# Fitting a nanobody to an acidic patch on acyl carrier protein

How does a binder grip a surface where carboxylates, which prefer water, lie beside hydrophobic side chains, which prefer burial? That is the problem posed by this site, mostly loops with some helix, on the acyl carrier protein of Arachnia. All structures and outcomes here are model predictions, and experiments might disagree.

Target: MDVEMVETALIDHLVETYLDGDKDGLTPETPLLELNILDSVEILSVVRFIHDRFGKAVPLTRVVPENFSTVRRIRDIILEGEEENR

Starting nanobody: QVQLVESGGGSVQPGESLRLSCQASGRVRGLFLMAWYRQAPGKQRELVARILSSGSAKYGDSAWGRFTISRDNTRNTVYLQMTSLNVEDTAVYYCNGYEGISDPVEGDELYWGRGTQVTVSS

Structure prediction before any mutation:
Amino acid sequence: MDVEMVETALIDHLVETYLDGDKDGLTPETPLLELNILDSVEILSVVRFIHDRFGKAVPLTRVVPENFSTVRRIRDIILEGEEENR
Amino acid sequence: QVQLVESGGGSVQPGESLRLSCQASGRVRGLFLMAWYRQAPGKQRELVARILSSGSAKYGDSAWGRFTISRDNTRNTVYLQMTSLNVEDTAVYYCNGYEGISDPVEGDELYWGRGTQVTVSS
């Protein structure tokens, strides 16, 4: 998976699910938790999305707020497994 | 740069209403998200409500259906209508704004107001 494809899929999901289709202003660096675009319950929904969309099971030890603070951070979780699984 | 100025705070009795306003001024390029937070003495700052430029709103637990956030995009202003106030609503209320700019030169900007005091006492 390439970086841009993963970021685009994450942004599209967040926009459709939490932002009512409003894509303006969401970037890979947007502080999702600080701005309350995501809350701690919604992190679990993102983990399920990662599994359903990318076939990745996020380890429970990685399901912590700092790993879901931005699109870039979530992307890194997704791509981390590819490096190890090669 | 953008400045956020809150107004509308004050002292009221339990059960009364207040309407807070926050106007953004300066070089406003597009506030994707505006929000109200509050901080009571000895407590951590908490979200009251946030609203997107589209009008889509999300409320924190403290709002309990008593508060309504709205915005006027032509005036770059966000409002918080507070009803059925109680002593637990006593806090400094802060305006927050976020400009998410995908332009590689300018970048994202997060702004905070200085806050306005709301006091609810019998």
């Amino acid at each position: 998976m390439d970086v841009e494809m993963v970021e685009t899929a994450l942004i599209d999901h967040l926009v459709e699910t939490y932002l009512d289709g409003d894509k303006d202003g969401l970037t890979p660096e947007t502080p999702l938790l600080e701005l309350n675009i995501l809350d701690s319950v919604e992190i679990l929904s993102v983990v399920r999305f990662i599994h359903d969309r990318f076939g990745k099971a996020v380890p429970l030890t990685r399901v912590v707020p700092e790993n879901f603070s931005t699109v870039r951070r979530i992307r890194d979780i997704i791509l981390e497994g590819e490096e190890e699984n090669r | 740069q953008v400045q956020l100025v809150e107004s509308g705070g004050g002292s009221v009795q339990p059960g009364e209403s207040l309407r807070l306003s926050c106007q953004a001024s300066g070089r406003v390029r597009g506030l994707f998200l505006m929000a109200w937070y509050r901080q009571a003495p000895g407590k951590q700052r908490e979200l009251v409500a946030r609203i997107l430029s589209s009008g889509s709103a999300k409320y924190g637990d403290s709002a309990w259906g008593r508060f309504t956030i709205s915005r006027d995009n032509t005036r770059n202003t966000v409002y918080l209508q507070m009803t059925s106030l109680n002593v637990e609503d006593t806090a400094v209320y802060y305006c927050n704004g976020y400009e998410g700019i995908s332009d590689p030169v300018e970048g994202d900007e997060l702004y905070w107001g200085r806050g306005t005091q709301v006091t609810v006492s019998s």

Numbering runs sequentially along each chain, without an antibody scheme. At the start, the binder's CDR2 meets target L19, D20, D22, D39 and E42, while CDR1 and CDR3 share target L35 and the framework touches target N36. Every mutation is in the binder, and each variant is made from the current lead and compared with it.

## L33M, L52K and S54A

Should this variant bind worse than the starting design?

Prediction: Yes, far worse. L33 lies against target L35 and I37, L52 against L19, and the S54 backbone hydrogen-bonds to D22. The variant has no reliable pose. Lysine may suit a leucine neighbor poorly, but the mutations are not separated.

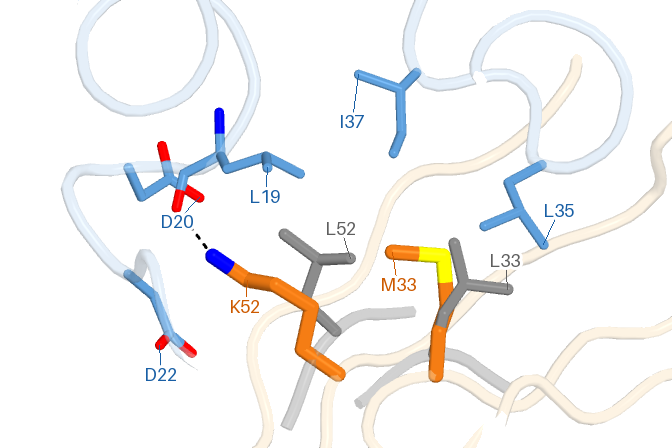
L52K and L33M near target L19, D20, D22, L35 and I37, with old side chains gray, new ones orange and target residues blue. Each close-up shows one of several predicted models, with close polar atoms joined by dashes; the description keeps to bonds found in a majority of the models.

## F32V and D108P

What is the verdict on this pair?

Prediction: Favorable; binding goes up, and this becomes the current lead. F32 spans target L19, D22, D24 and G25, whereas valine touches only G25. In CDR3, proline rests on target T27, replacing an aspartate that grazes T27, E29 and T30. Removing negative charge here may help, though neither mutation is tested alone.

Elsewhere, binder S54 and I101 gain hydrogen bonds to target D20 and D24, respectively, while S53 and K58 lose theirs to D22 and N36.

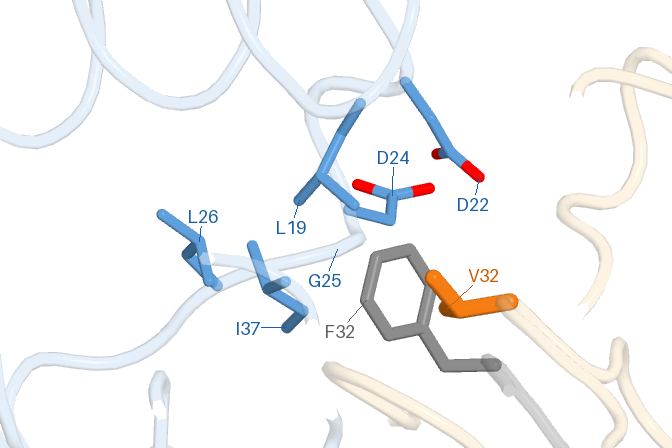
F32V near target L19, D22, D24 and G25.

## V32L, S54A and K58Y

Does this variant gain or lose affinity?

Prediction: It loses heavily. V32 touches target G25, S54 hydrogen-bonds to D20, and K58 forms salt bridges with D39 and E42. No dependable pose remains, plausibly because alanine lacks the hydroxyl and tyrosine the charge.

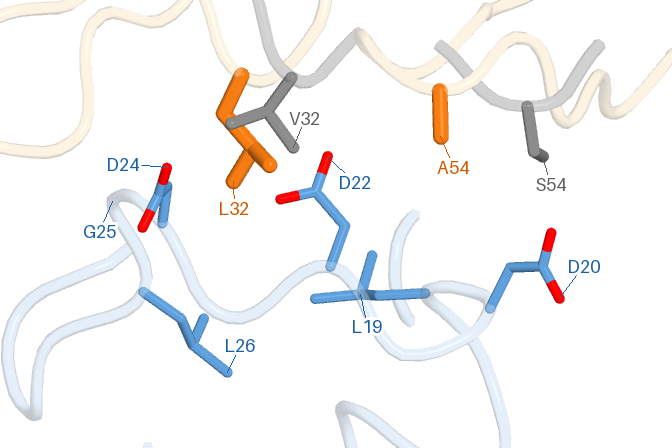
V32L and S54A near target D20, D22, D24 and G25.

## R50K, S54G and Y98K

Is the binder improved by these mutations?

Prediction: It appears not; binding worsens sharply. R50 hydrogen-bonds to the target's N36 backbone, S54 to D20, and Y98 to T30 while also covering L35. The variant finds no convincing pose, and any of the changes could be responsible.

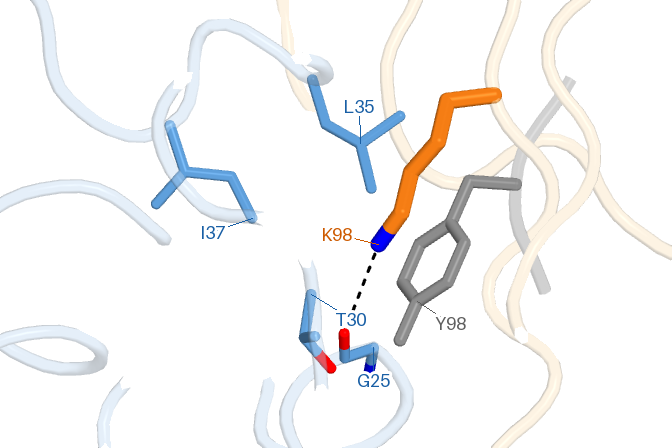
Y98K near target G25, T30, L35 and I37.

## L31M

Is there any binding penalty from L31M?

Prediction: None, and no bonus either. Neither side chain at this CDR1 position touches the target steadily, so leucine stays.

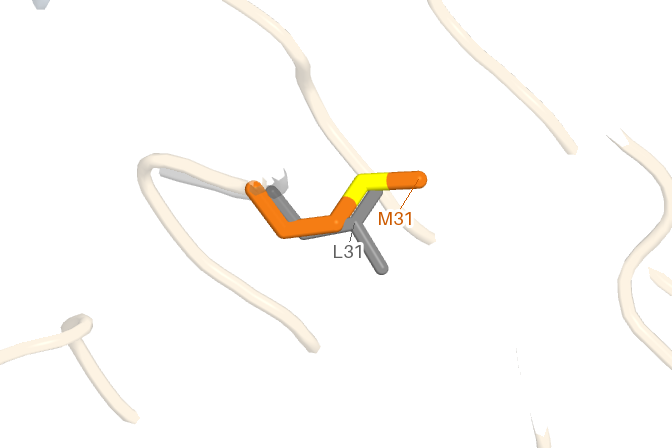
L31M, with no target residue close enough to draw.

## Y98R and L110I

Is this pair expected to increase affinity?

Prediction: No; a large decrease is expected. Y98 and L110, both in CDR3, press on target L35, and the variant has no trustworthy pose. Even on an acidic protein, arginine may be ill suited to covering a leucine, though L110I could contribute.

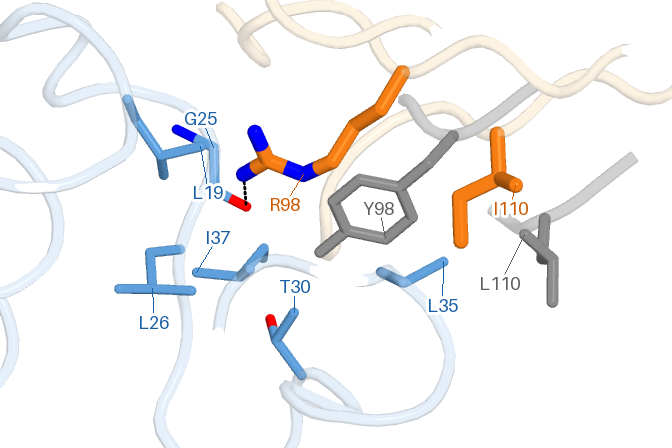
Y98R and L110I near target G25, T30, L35 and I37.

## N96W

Should N96W bind worse than the current lead?

Prediction: Yes, far worse. N96, at the base of CDR3, only brushes target L35, yet tryptophan leaves no reliable pose. Perhaps there is no room for its bulky rings.

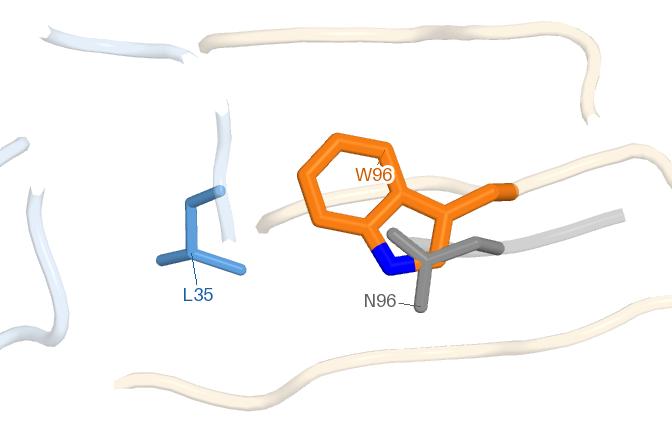
N96W near target L35.

## S54V, I101V and L110F

What verdict do these mutations earn?

Prediction: Strongly unfavorable; binding goes down. S54 hydrogen-bonds to target D20, I101 pairs backbones with D24 and leans on T27, and L110 meets L35. No clear pose survives. Valine cannot replace serine's hydroxyl, but that is only one possible cause.

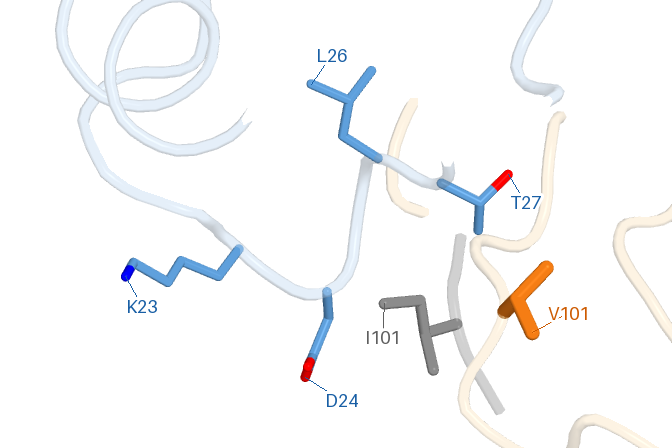
I101V near target K23, D24, L26 and T27.

## S56L and N96G

Is affinity gained or lost here?

Prediction: Much is lost. S56 hydrogen-bonds to target D20 and N96 grazes L35; neither replacement makes steady contact. Framework Y37 also loses its hydrogen bond to target N36. Leucine offers a carboxylate no donor, and glycine may loosen the base of CDR3.

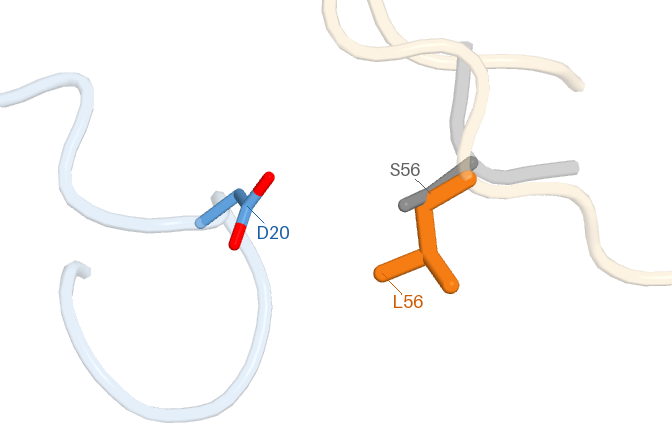
S56L near target D20.

## S53R

Does S53R improve the binder?

Prediction: It appears so, and the variant becomes the current lead. Serine in CDR2 hardly reaches target D22, whereas the long, positive arginine forms a salt bridge with it. As the only mutation, it earns the credit, probably through that charge pairing.

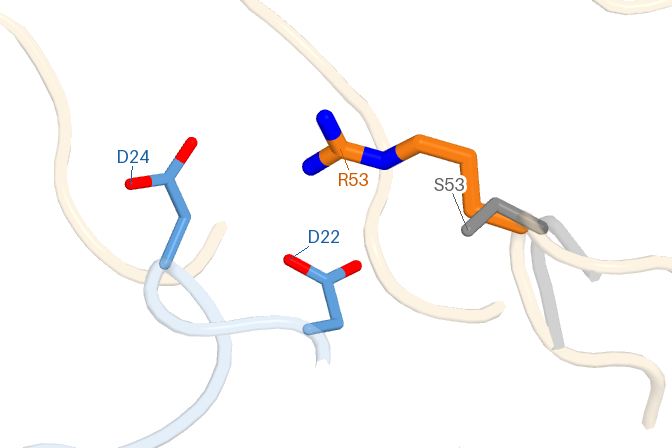
S53R near target D22 and D24.

## L52V, Y98W and I101F

Do these mutations carry a binding penalty?

Prediction: Yes, a large one. Valine only skims target L19, where leucine sits snugly. Tryptophan still covers T30 and L35 but lacks tyrosine's hydrogen bonds to T30 and the G25 backbone. Phenylalanine touches T27 and loses I101's hold on D24. Each loss could matter.

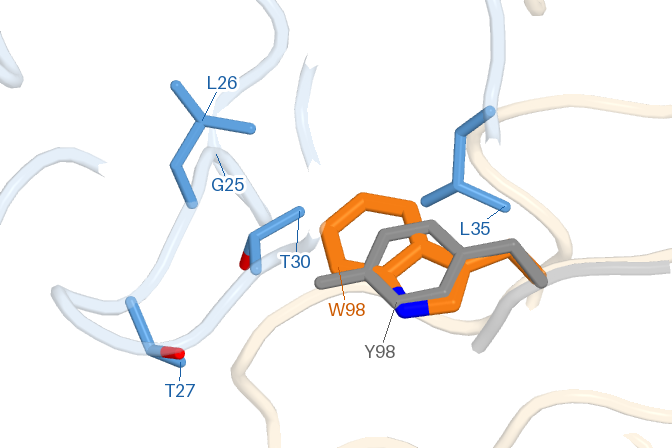
Y98W near target G25, T30 and L35.

## G107L

Should we expect higher affinity from G107L?

Prediction: No; little change is expected. Neither glycine nor leucine at this CDR3 position has lasting target contact, so the added bulk seems to find no partner. Glycine stays.

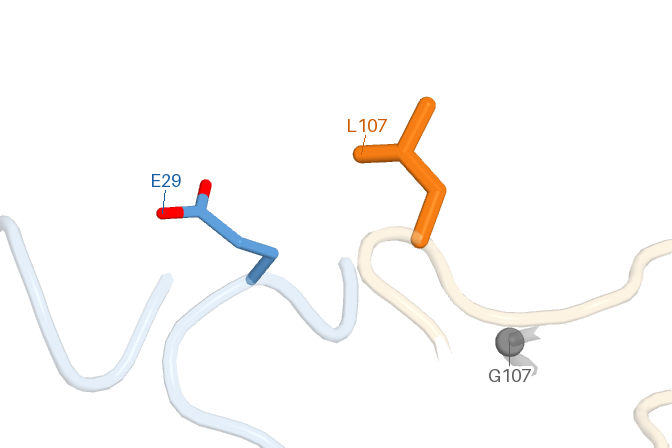
G107L near target E29, with the old binder laid onto the new pose.

## Y98H, I101Y and L110V

Should this variant bind worse than the current lead?

Prediction: Yes, worse. Histidine keeps target L35 but loses G25 and T30. Y101 gives up D24 and just grazes T27, while V110 still meets L35. Binder P108 gains contact with target E29 and P31, but R50 loses its bond to N36. The lost hydrogen bonds may outweigh the new packing.

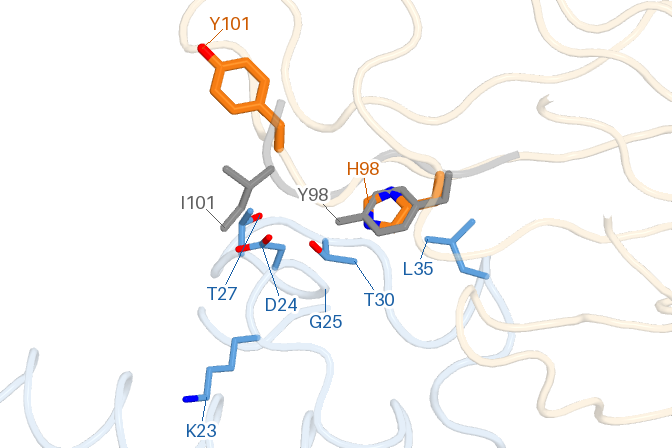
Y98H and I101Y near target D24, G25, T27, T30 and L35.

## A57T

What is the verdict on A57T?

Prediction: Neutral; binding is flat. Although its CDR2 neighbors engage the target, position 57 does not do so steadily with either side chain. Alanine stays.

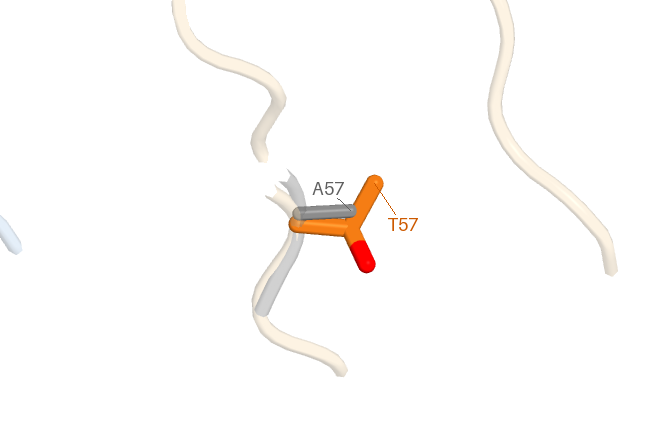
A57T, with no target residue near enough to show.

## Y98Q

Does Y98Q gain or lose affinity?

Prediction: It loses a great deal. Tyrosine hydrogen-bonds to target G25 and T30 and covers L35; glutamine yields no dependable pose. With this mutation isolated, hydrogen-bonding ability alone looks insufficient without the ring.

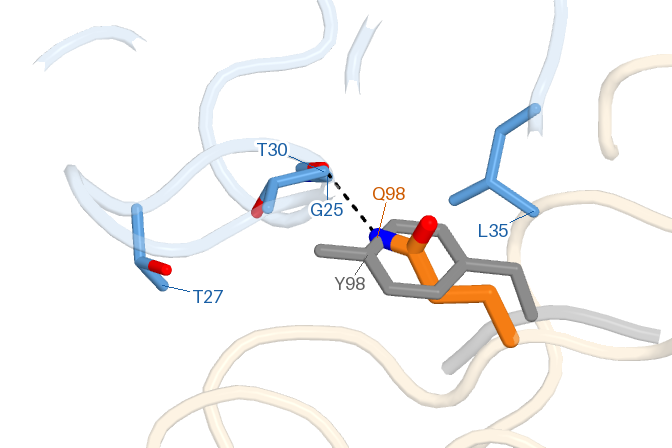
Y98Q near target G25, T27, T30 and L35.

## Y98N

Is the binder improved by Y98N?

Prediction: It appears not; binding is far worse. Again no convincing pose emerges. Asparagine, shorter than glutamine, presumably cannot span target G25, T30 and L35 as tyrosine does.

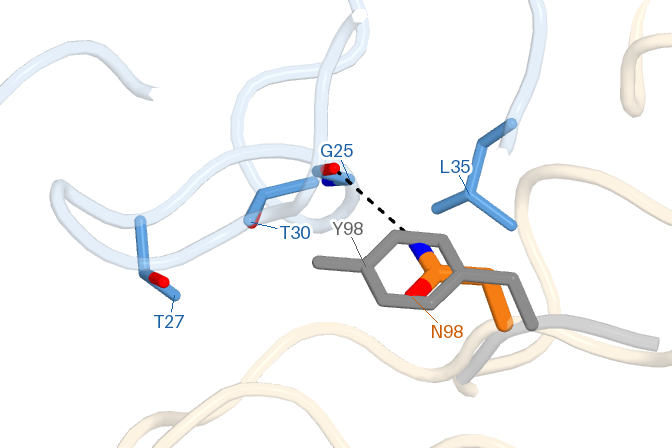
Y98N near target G25, T27, T30 and L35.

## R53H, K58T and Y98N

Is there a binding penalty from this combination?

Prediction: Yes, a severe one. It removes the side chains that pair with target D22, D39 and E42, along with the ring on L35, and has no reliable pose. Y98N alone already does that, so the other mutations cannot be judged.

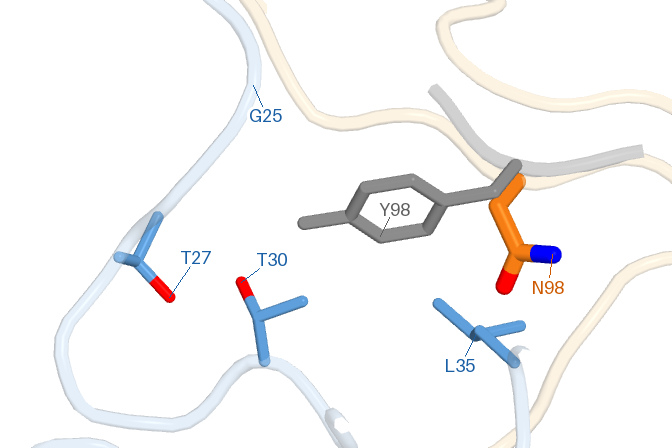
Y98N near target G25, T27, T30 and L35, with the variant laid onto the earlier design's pose.

## L110Y

Is L110Y expected to increase affinity?

Prediction: No; it should stay about the same. Tyrosine keeps leucine's contact with target L35 and adds P31. Binder Y98 settles against target G25, while I101 loses packing on D24. These shifts may cancel, and leucine stays.

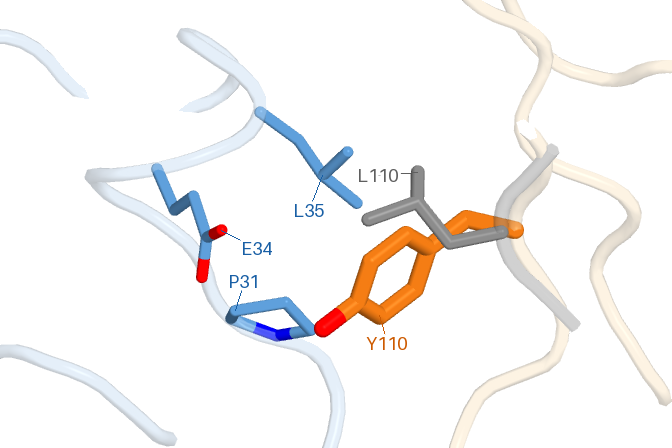
L110Y near target P31, E34 and L35.

## R50Y, G100K and V105P

Should this variant bind worse than the current lead?

Prediction: No, it should bind better, and it takes over as the current lead. Y50 lies against target N36 in place of arginine's hydrogen bond to that backbone, which K58 now supplies. K100 rests on target D24 and T27, where glycine only brushes D24 and G25, while I101 lets go of D24.

Lysine may suit this acidic loop, although it forms no salt bridge. Position 105 has no steady contact before or after, but proline might stiffen CDR3. No mutation can be credited individually.

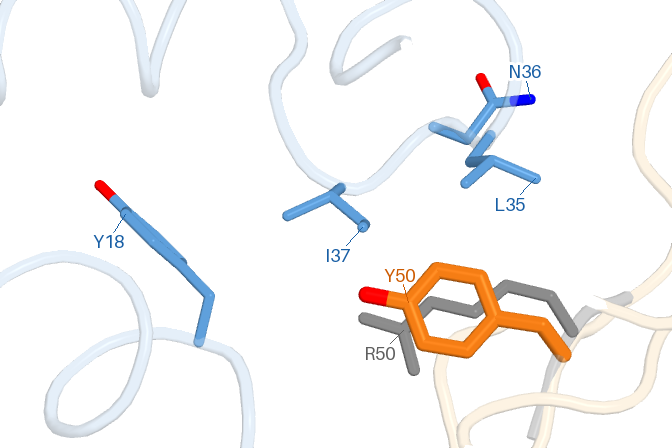
R50Y near target Y18, L35, N36 and I37.

## What this target wants from a binder

The best design carries F32V, R50Y, S53R, G100K, V105P and D108P. It is predicted to bind far better than the start, with a confidently modelled interface.

Final nanobody: QVQLVESGGGSVQPGESLRLSCQASGRVRGLVLMAWYRQAPGKQRELVAYILRSGSAKYGDSAWGRFTISRDNTRNTVYLQMTSLNVEDTAVYYCNGYEKISDPPEGPELYWGRGTQVTVSS

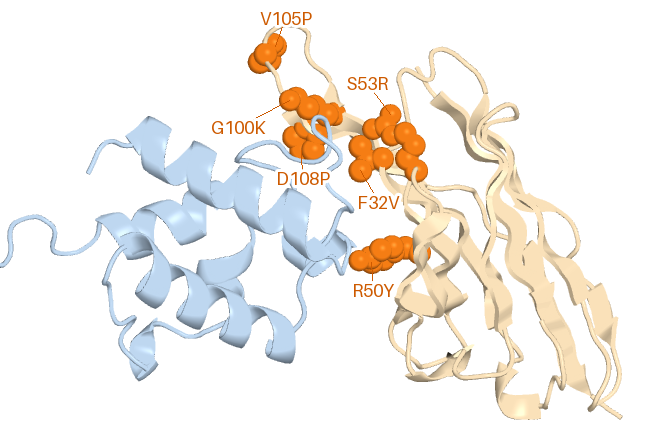
The final complex, with target pale blue, binder pale orange and side chains that differ from the start as orange spheres.

The predictions favor positive charge that reaches specific carboxylates: binder R53 for target D22, and K58 for D39 and E42. Binder S54 and S56 offer small hydrogen-bond donors to target D20, though the support for these serines and K58 comes from contacts and combined mutations.

They also favor tyrosine at binder 98, combining a ring for target L35 with hydrogen bonds to G25 and T30. Binder L33 and L52 cover target I37 and L19, and position 110 accepts leucine or tyrosine against L35. Binder Y37, L47 and Y50 surround target N36, while V32, K100 and P108 line the loop from D24 to P31.

The changes to avoid, by these predictions, are replacing Y98, especially with an amide, putting tryptophan at 96, and stripping CDR2 of the donors and charges that meet the acids. Added bulk at 31, 57 or 107, which lack steady target contact, brings no predicted gain.